# Binding a strand edge and a helical surface of a bacterial racemase

A site that combines an open β-strand edge with a hydrophobic helical surface poses two chemical problems. Backbone groups need hydrogen-bond partners in register, while nonpolar side chains need a complementary shape to exclude water. The target here, a putative amino acid racemase from bacteria, presents both. All structures and effects on binding described below are computed, not measured.

Target sequence: MKTIGLIGGMSWESTITYYQVINTVIKERLGGLHSSKCILYSVDFQEIEECQSSGNWEKSAKILADAAIKLQEAGADFIVICTNTMHKVSDKIQESIHIPLLHIADVTATVLREKEIKKVALLGTKYTMGTRFL

Starting binder sequence: QNDFAVIINILDPVTGDPDTALFVLDKSVSEEAKQEVRDAVEEFVRENPEPTNDDLLAIRDRLMAIAKRHPEIQAVRSDAEIIAYAIDRLYLNQ

Backbone model:
Amino acid sequence: MKTIGLIGGMSWESTITYYQVINTVIKERLGGLHSSKCILYSVDFQEIEECQSSGNWEKSAKILADAAIKLQEAGADFIVICTNTMHKVSDKIQESIHIPLLHIADVTATVLREKEIKKVALLGTKYTMGTRFL
Amino acid sequence: QNDFAVIINILDPVTGDPDTALFVLDKSVSEEAKQEVRDAVEEFVRENPEPTNDDLLAIRDRLMAIAKRHPEIQAVRSDAEIIAYAIDRLYLNQ
Repeated sequence: MKTIGLIGGMSWESTITYYQVINTVIKERLGGLHSSKCILYSVDFQEIEECQSSGNWEKSAKILADAAIKLQEAGADFIVICTNTMHKVSDKIQESIHIPLLHIADVTATVLREKEIKKVALLGTKYTMGTRFL
Repeated sequence: QNDFAVIINILDPVTGDPDTALFVLDKSVSEEAKQEVRDAVEEFVRENPEPTNDDLLAIRDRLMAIAKRHPEIQAVRSDAEIIAYAIDRLYLNQ
């Protein structure tokens, strides 16, 4: 079983959800008392929130990249960010490490590409992109 | 050829955090099931040109109910479930 590096704390409540769901899926697939091998680096959410509210994405990317480096050094085989962070942050983080970074948008795109899905309906509010793809 | 996916961007009603639901209707899904989902989405779009978050939660729940009746539809109701599915794939492909 590979070791998961979890970057969490954005929020800590969301991080608990990721941990629960990941372990639930592993238990369902492997049975018995199987659970994930994982390492959690939980950031200070206040620091990240201040970066995001002031538009300082470079500082937030550096904080998360430092977390990813520590997880890689600790023996993580891949990184999961326990939040829906924008793509530009994930590219900067990935540049700092040689293990894979799994991000929601990248994973979703990969699933759709592998299944050869060419038609996507995207539903959201006016602030989250609208209903443009039907 | 008639394969499609539905992505629903929502805010969690308790935490306010961004979240995603994903429904994949690939070649393993019957045309009957595909049409049922397509009809629901087309109705939603027609009736909700500027949907609220409550409208989006309602269509998510409606599509989850359809997927419960058609288990070949890959339905994941959260970002955490999308990631967990990818982790499972990574373990199987090693």

The 94-residue minibinder pairs its first strand with target Lys119, Ala121 and Leu123 and lays its third helix across the hydrophobic surface. Each mutant is compared with the template, meaning the best design up to that point.

## Helix 3 and the binder's strands

The predicted consequence of I83M for complex formation is a gain. In helix 3, binder Ile83 rests against target Tyr18, Val80, Leu102 and Ile104. Methionine trades Ile104 for Val107, while nearby binder Ile87 gains target Val80 and binder Ala80 loses target Val21. A flexible, unbranched side chain may settle more easily into this nonpolar pocket. The mutant becomes the template.

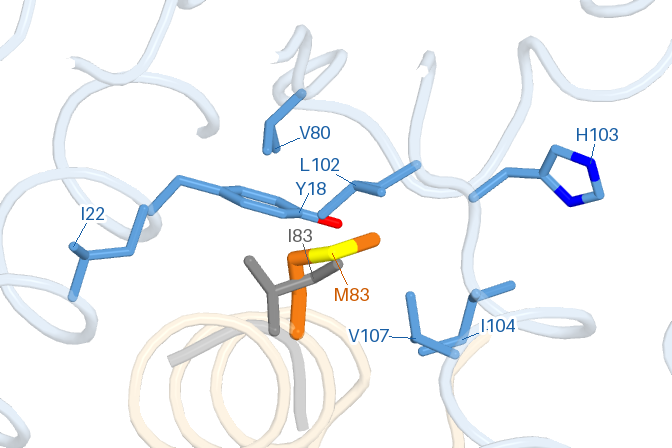
I83M, with the old side chain in gray, the new one in orange and target residues, including Tyr18, Val80, Leu102, Ile104 and Val107, in blue. Only one of the repeated predictions is pictured each time, with dashes for its possible hydrogen bonds; some don't hold up in repeat predictions, and the text doesn't count them.

After N9D, the binder is predicted to bind more loosely. Binder Asn9, in strand 1, pairs with target Leu123 through the main chain, hydrogen-bonds to the backbone of target Thr128 and touches Phe133. Aspartate keeps only the pairing. The two residues are similar in shape, so the likely cost is a carboxylate placed at the interface without a compensating charge. Asn9 is retained.

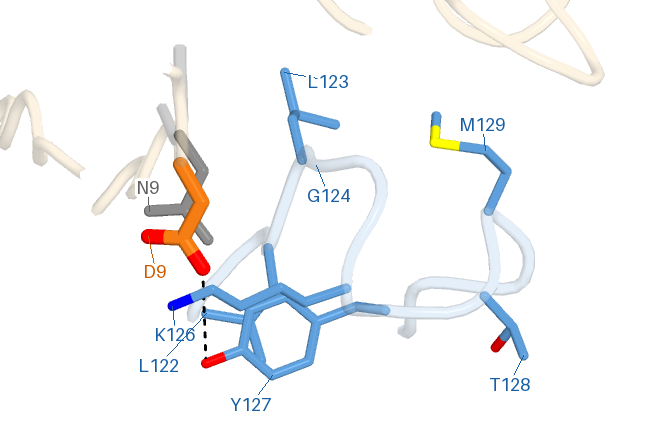
N9D beside target Leu123, Gly124, Thr128 and Met129.

D19L is expected to weaken binding greatly. Binder Asp19, in strand 2, only grazes target Asn84 and Arg132, and leucine finds no lasting partner. Neighbouring binder Pro18 also loses its backbone hydrogen bond to target Asn84. An acid plausibly suits this polar patch better than a hydrocarbon, although such light contacts do not fully explain so large an effect. The mutation is discarded.

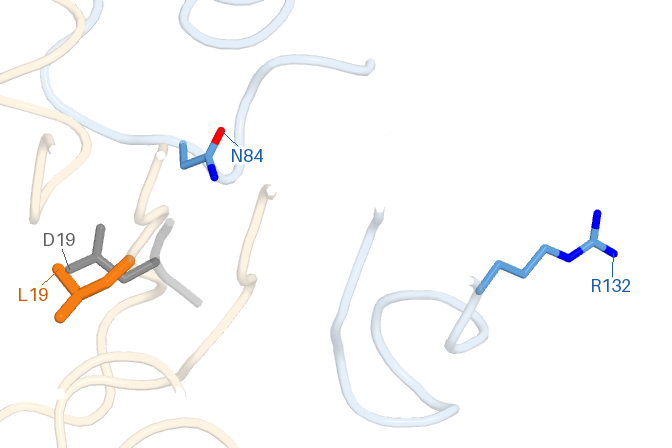
D19L with target Asn84 and Arg132.

For L11Q, the computed effect on complex formation is a loss. Binder Leu11, in strand 1, brushes target Thr128, whereas glutamine makes no persistent contact. Binder Asn9 loses target Phe133, and new hydrogen bonds from binder Asp17 and Asp79 to target Ser11 and Asn84, respectively, do not compensate. Leucine may help position the strand, but the contacts leave the cause unclear. The template keeps Leu11.

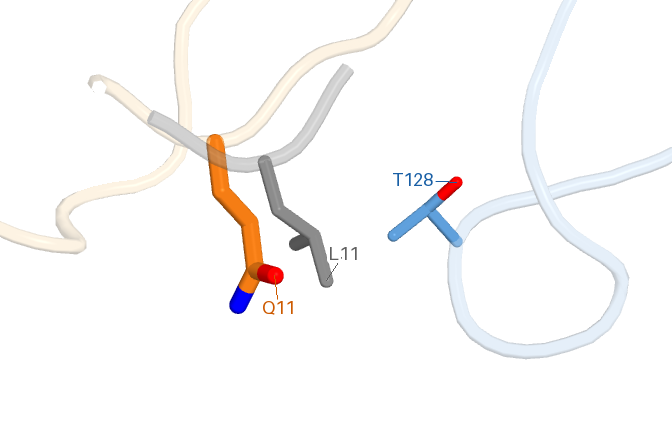
L11Q next to target Thr128.

## The end of helix 3 and the paired strand

After D88S, the binder is predicted to bind more tightly. Binder Asp88, in helix 3, lies against target Val25 and Arg29 and forms a salt bridge with the arginine. Ser88 instead engages Arg29 through a backbone hydrogen bond, and some packing by binder Met83 and Ile87 disappears. The contacts alone do not account for the improvement; possibly the salt bridge does not repay the cost of partly desolvating the aspartate. D88S joins I83M in the template.

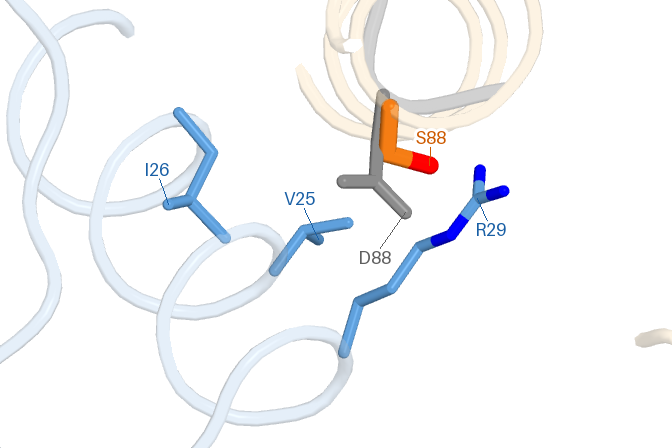
D88S with target Val25, Ile26 and Arg29.

A5M is expected to weaken binding severely. Binder Ala5, in strand 1, makes main-chain hydrogen bonds with target Lys119 and Ala121. Methionine preserves them and reaches target Val111 and Leu112, but binder Val24 loses its contact with target Ile117. The longer side chain may act as a wedge where the two proteins need to approach closely. Alanine stays.

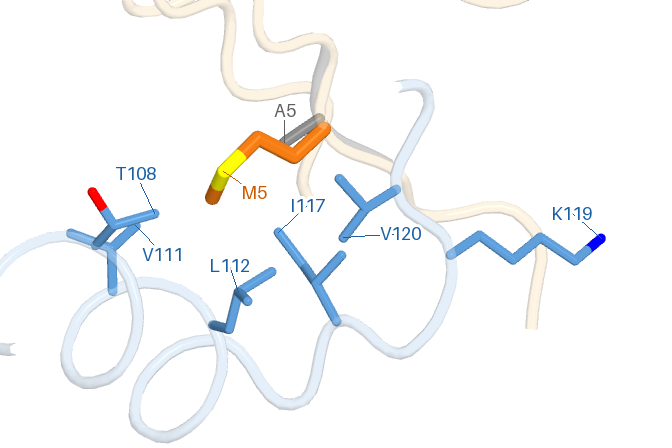
A5M among target Val111, Leu112, Ile117 and Lys119.

With I8W, the modelled result for complex formation is a loss. Isoleucine and tryptophan at this strand 1 position both lean on target Leu123, so the large ring acquires no new partner. Binder Val24 again parts from target Ile117, while binder Tyr85 meets target Lys115. These shifts suggest that the extra bulk disturbs the seating of the binder's sheet. The template is unchanged.

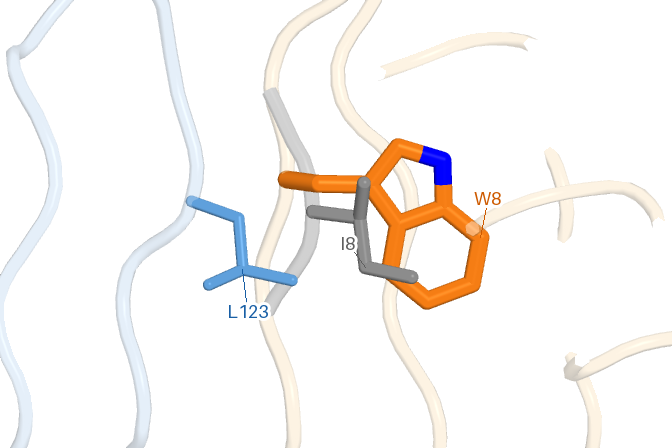
I8W against target Leu123.

After Y91L, looser binding is predicted. Binder Tyr91, at the end of helix 3, contacts target Lys2, Phe78 and Leu102. Leucine keeps Lys2 and Phe78 and adds target Met1 and Ile26, but gives up Leu102. A flat aromatic ring spanning Phe78 and Leu102 may be worth more than the scattered contacts of a branched aliphatic group. The mutation is not carried forward.

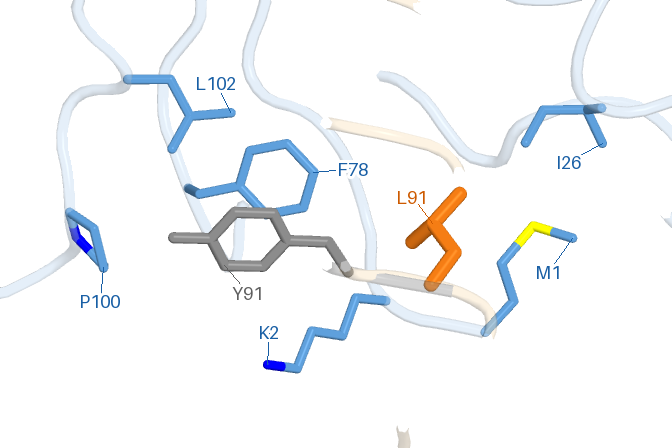
Y91L with target Met1, Lys2, Ile26, Phe78 and Leu102.

F4D is expected to weaken binding. Binder Phe4, in strand 1, lies along target Lys119, whereas aspartate only skims Lys119 and Ile117. Binder Gln1 also loses a backbone hydrogen bond to that lysine. No salt bridge forms despite the opposite charges, which suggests that this position does better by covering the lysine's hydrocarbon stem. Phe4 is retained.

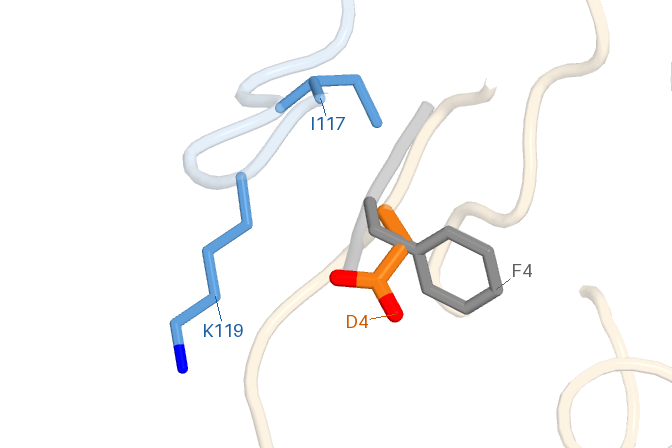
F4D beside target Ile117 and Lys119.

## The hydrophobic face of helix 3

The predicted effect of Y91F on complex formation is a gain. Phenylalanine keeps the tyrosine's contacts with target Phe78 and Leu102 and lets go of Lys2. Elsewhere, binder Asp19 gains a hydrogen bond to target Asn84, and binder Gln1 loses its bond to target Lys119. Taken with Y91L, this suggests that the ring is the useful feature and that the hydroxyl is a liability on this nonpolar patch. The template now carries I83M, D88S and Y91F.

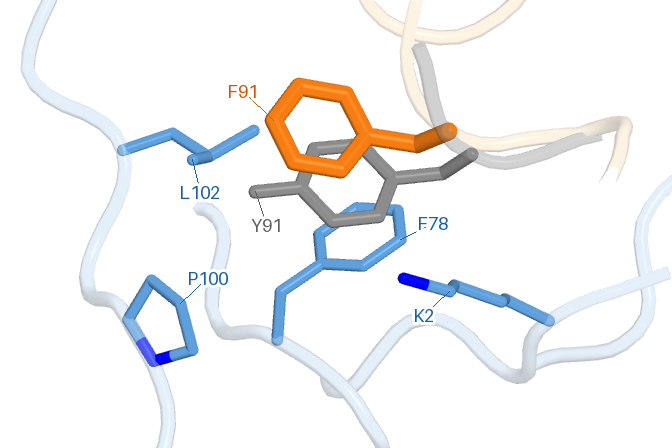
Y91F with target Lys2, Phe78, Pro100 and Leu102.

After A86R, the binder is predicted to hold the target more loosely. Both alanine and arginine at this helix 3 position touch target Val107, and the new charge finds no salt bridge. Farther away, binder Asp17 and Pro18 lose target Thr85, and Pro18 loses its hydrogen bond to target Asn84. A long, charged side chain probably fits this hydrophobic surface poorly and may shift the binder. Ala86 stays.

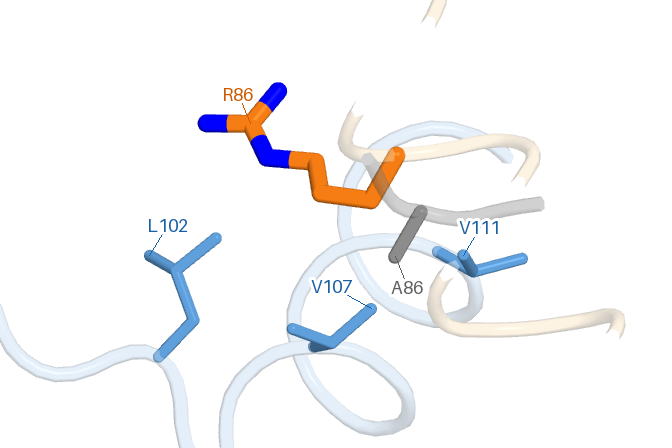
A86R near target Leu102, Val107 and Val111.

A80F is expected to weaken binding sharply. Binder Ala80, early in helix 3, sits against target Tyr18. Phenylalanine extends this contact to target Thr17 and Val21, while binder Leu90, toward the other end of the helix, loses target Glu114. The methyl group probably permits a close approach between helices that a ring obstructs, even though the ring touches more residues. The mutant is set aside.

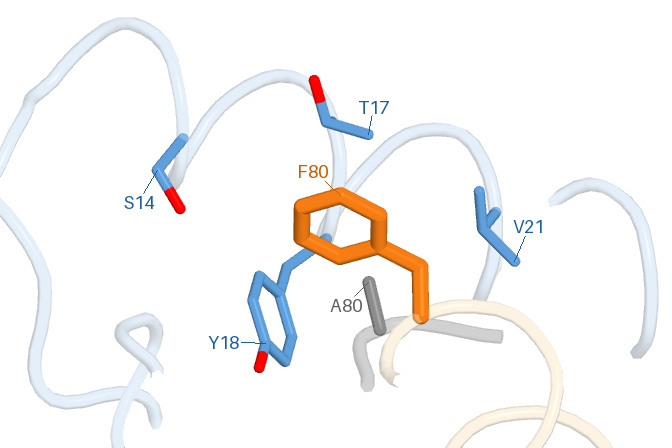
A80F facing target Ser14, Thr17, Tyr18 and Val21.

## Strand 1 and the C-terminal rim

When N9D is made on the current template, its computed consequence is again a loss. Here Asn9 and Asp9 of the binder both show only main-chain pairing with target Leu123. The Thr128 hydrogen bond lost in the earlier mutant therefore cannot be the whole explanation, and an unfavorable charge remains the inference that fits both cases. The template keeps Asn9.

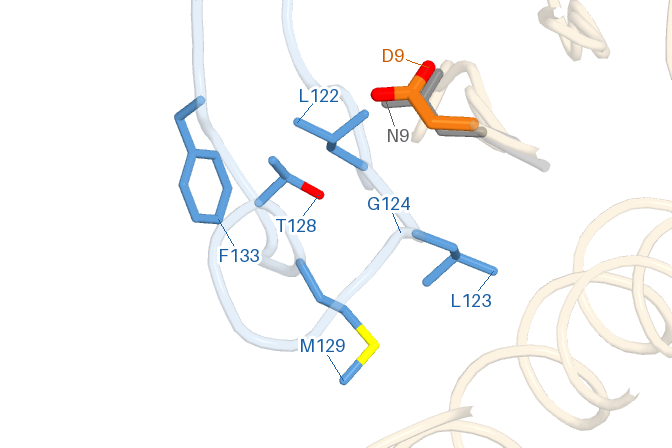
N9D with target Leu123, Thr128, Met129 and Phe133.

After N93G, the modelled binding is looser. Binder Asn93 lies in the loop after helix 3, and neither it nor glycine holds a stable contact with the target, so the contacts offer no explanation. Glycine might make the end of the helix less ordered. The mutation is dropped.

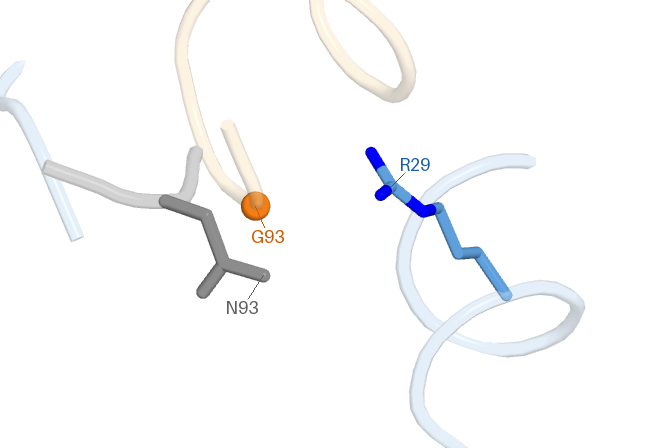
N93G shown with target Arg29.

R89K is expected to weaken binding. Binder Arg89, in helix 3, forms a salt bridge with target Glu114 and rests against Arg29, despite lying near the positive charges of target Arg29 and Lys115. Lysine loses the bridge and the packing but stays near the charge of Arg29. Binder Ser88 and Leu90 also lose their contacts with Arg29 and Glu114, respectively. The reach and flat guanidinium group of arginine appear to matter beyond charge alone, and Arg89 is kept.

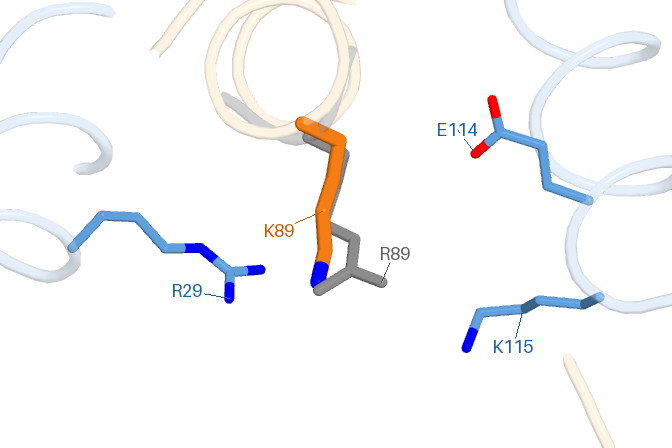
R89K among target Arg29, Glu114 and Lys115.

For I7F, the predicted outcome for complex formation is a loss. Binder Ile7, in strand 1, contacts target Val120 and Leu122 and pairs with the backbone of Ala121 and Leu123. Phenylalanine keeps all of these and adds target Thr108 and Leu112, but binder Leu90 separates from target Thr110 and Glu114. The ring may crowd the target helix on which helix 3 also docks. Ile7 remains in the template.

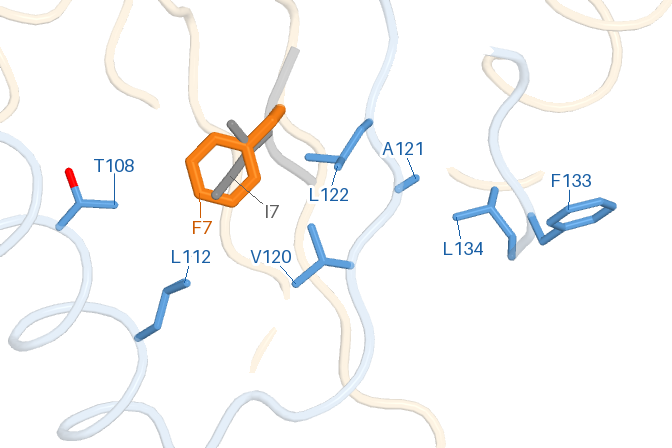
I7F with target Thr108, Leu112, Val120 and Leu122.

After R89E, the binder is expected to bind more loosely. Reversing the charge at this helix 3 position removes the like-charge pairings and creates a salt bridge with target Arg29. However, the bridge to target Glu114 is lost, as are the contacts of binder Leu90 with Thr110 and Glu114. Lysine and glutamate both forfeit Glu114, suggesting that this link helps seat the end of the helix. The mutation is not adopted.

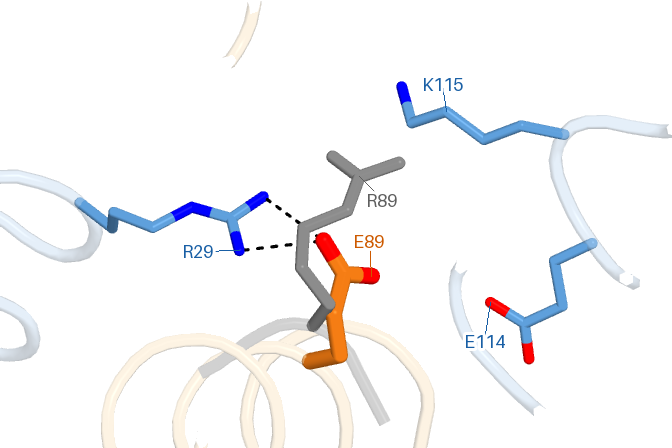
R89E among target Arg29, Glu114 and Lys115.

## The assembled interface

The best design carries I83M, D88S and Y91F. It is predicted to bind far better than the starting design, and its interface is modelled with confidence.

Final binder sequence: QNDFAVIINILDPVTGDPDTALFVLDKSVSEEAKQEVRDAVEEFVRENPEPTNDDLLAIRDRLMAIAKRHPEIQAVRSDAEIMAYAISRLFLNQ

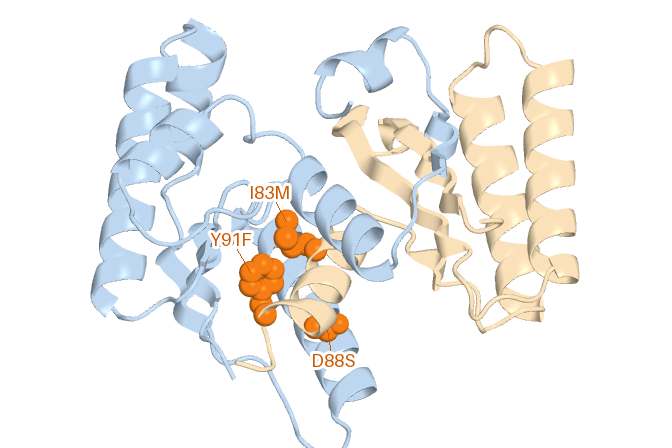
The whole final complex, with the target in pale blue, the binder in pale orange and the side chains changed by I83M, D88S and Y91F as orange spheres.

Along the strand edge, the predictions favor main-chain pairing of binder positions 5, 7 and 9 with target Lys119, Ala121 and Leu123. Among the side chains compared, they prefer phenylalanine at binder position 4, alanine at 5, isoleucine at 7 and 8, and neutral asparagine at 9.

On helix 3, they favor flexible Met83 against target Val80, Leu102 and Val107, and the plain aromatic ring of Phe91 against target Phe78 and Leu102. Binder Ala84, Ile87 and Leu90, which are not varied, extend this nonpolar face. Small residues are preferred at binder positions 80 and 86, serine over aspartate at 88, and arginine at 89 to reach target Glu114.

The predictions disfavor extra bulk at binder positions 5, 7, 8 and 80, even where it adds contacts, and the charges introduced at 4, 9 and 86. They also argue against treating residues with little target contact as free to change, since the replacements of binder Leu11, Asn93 and especially Asp19 all weaken computed binding.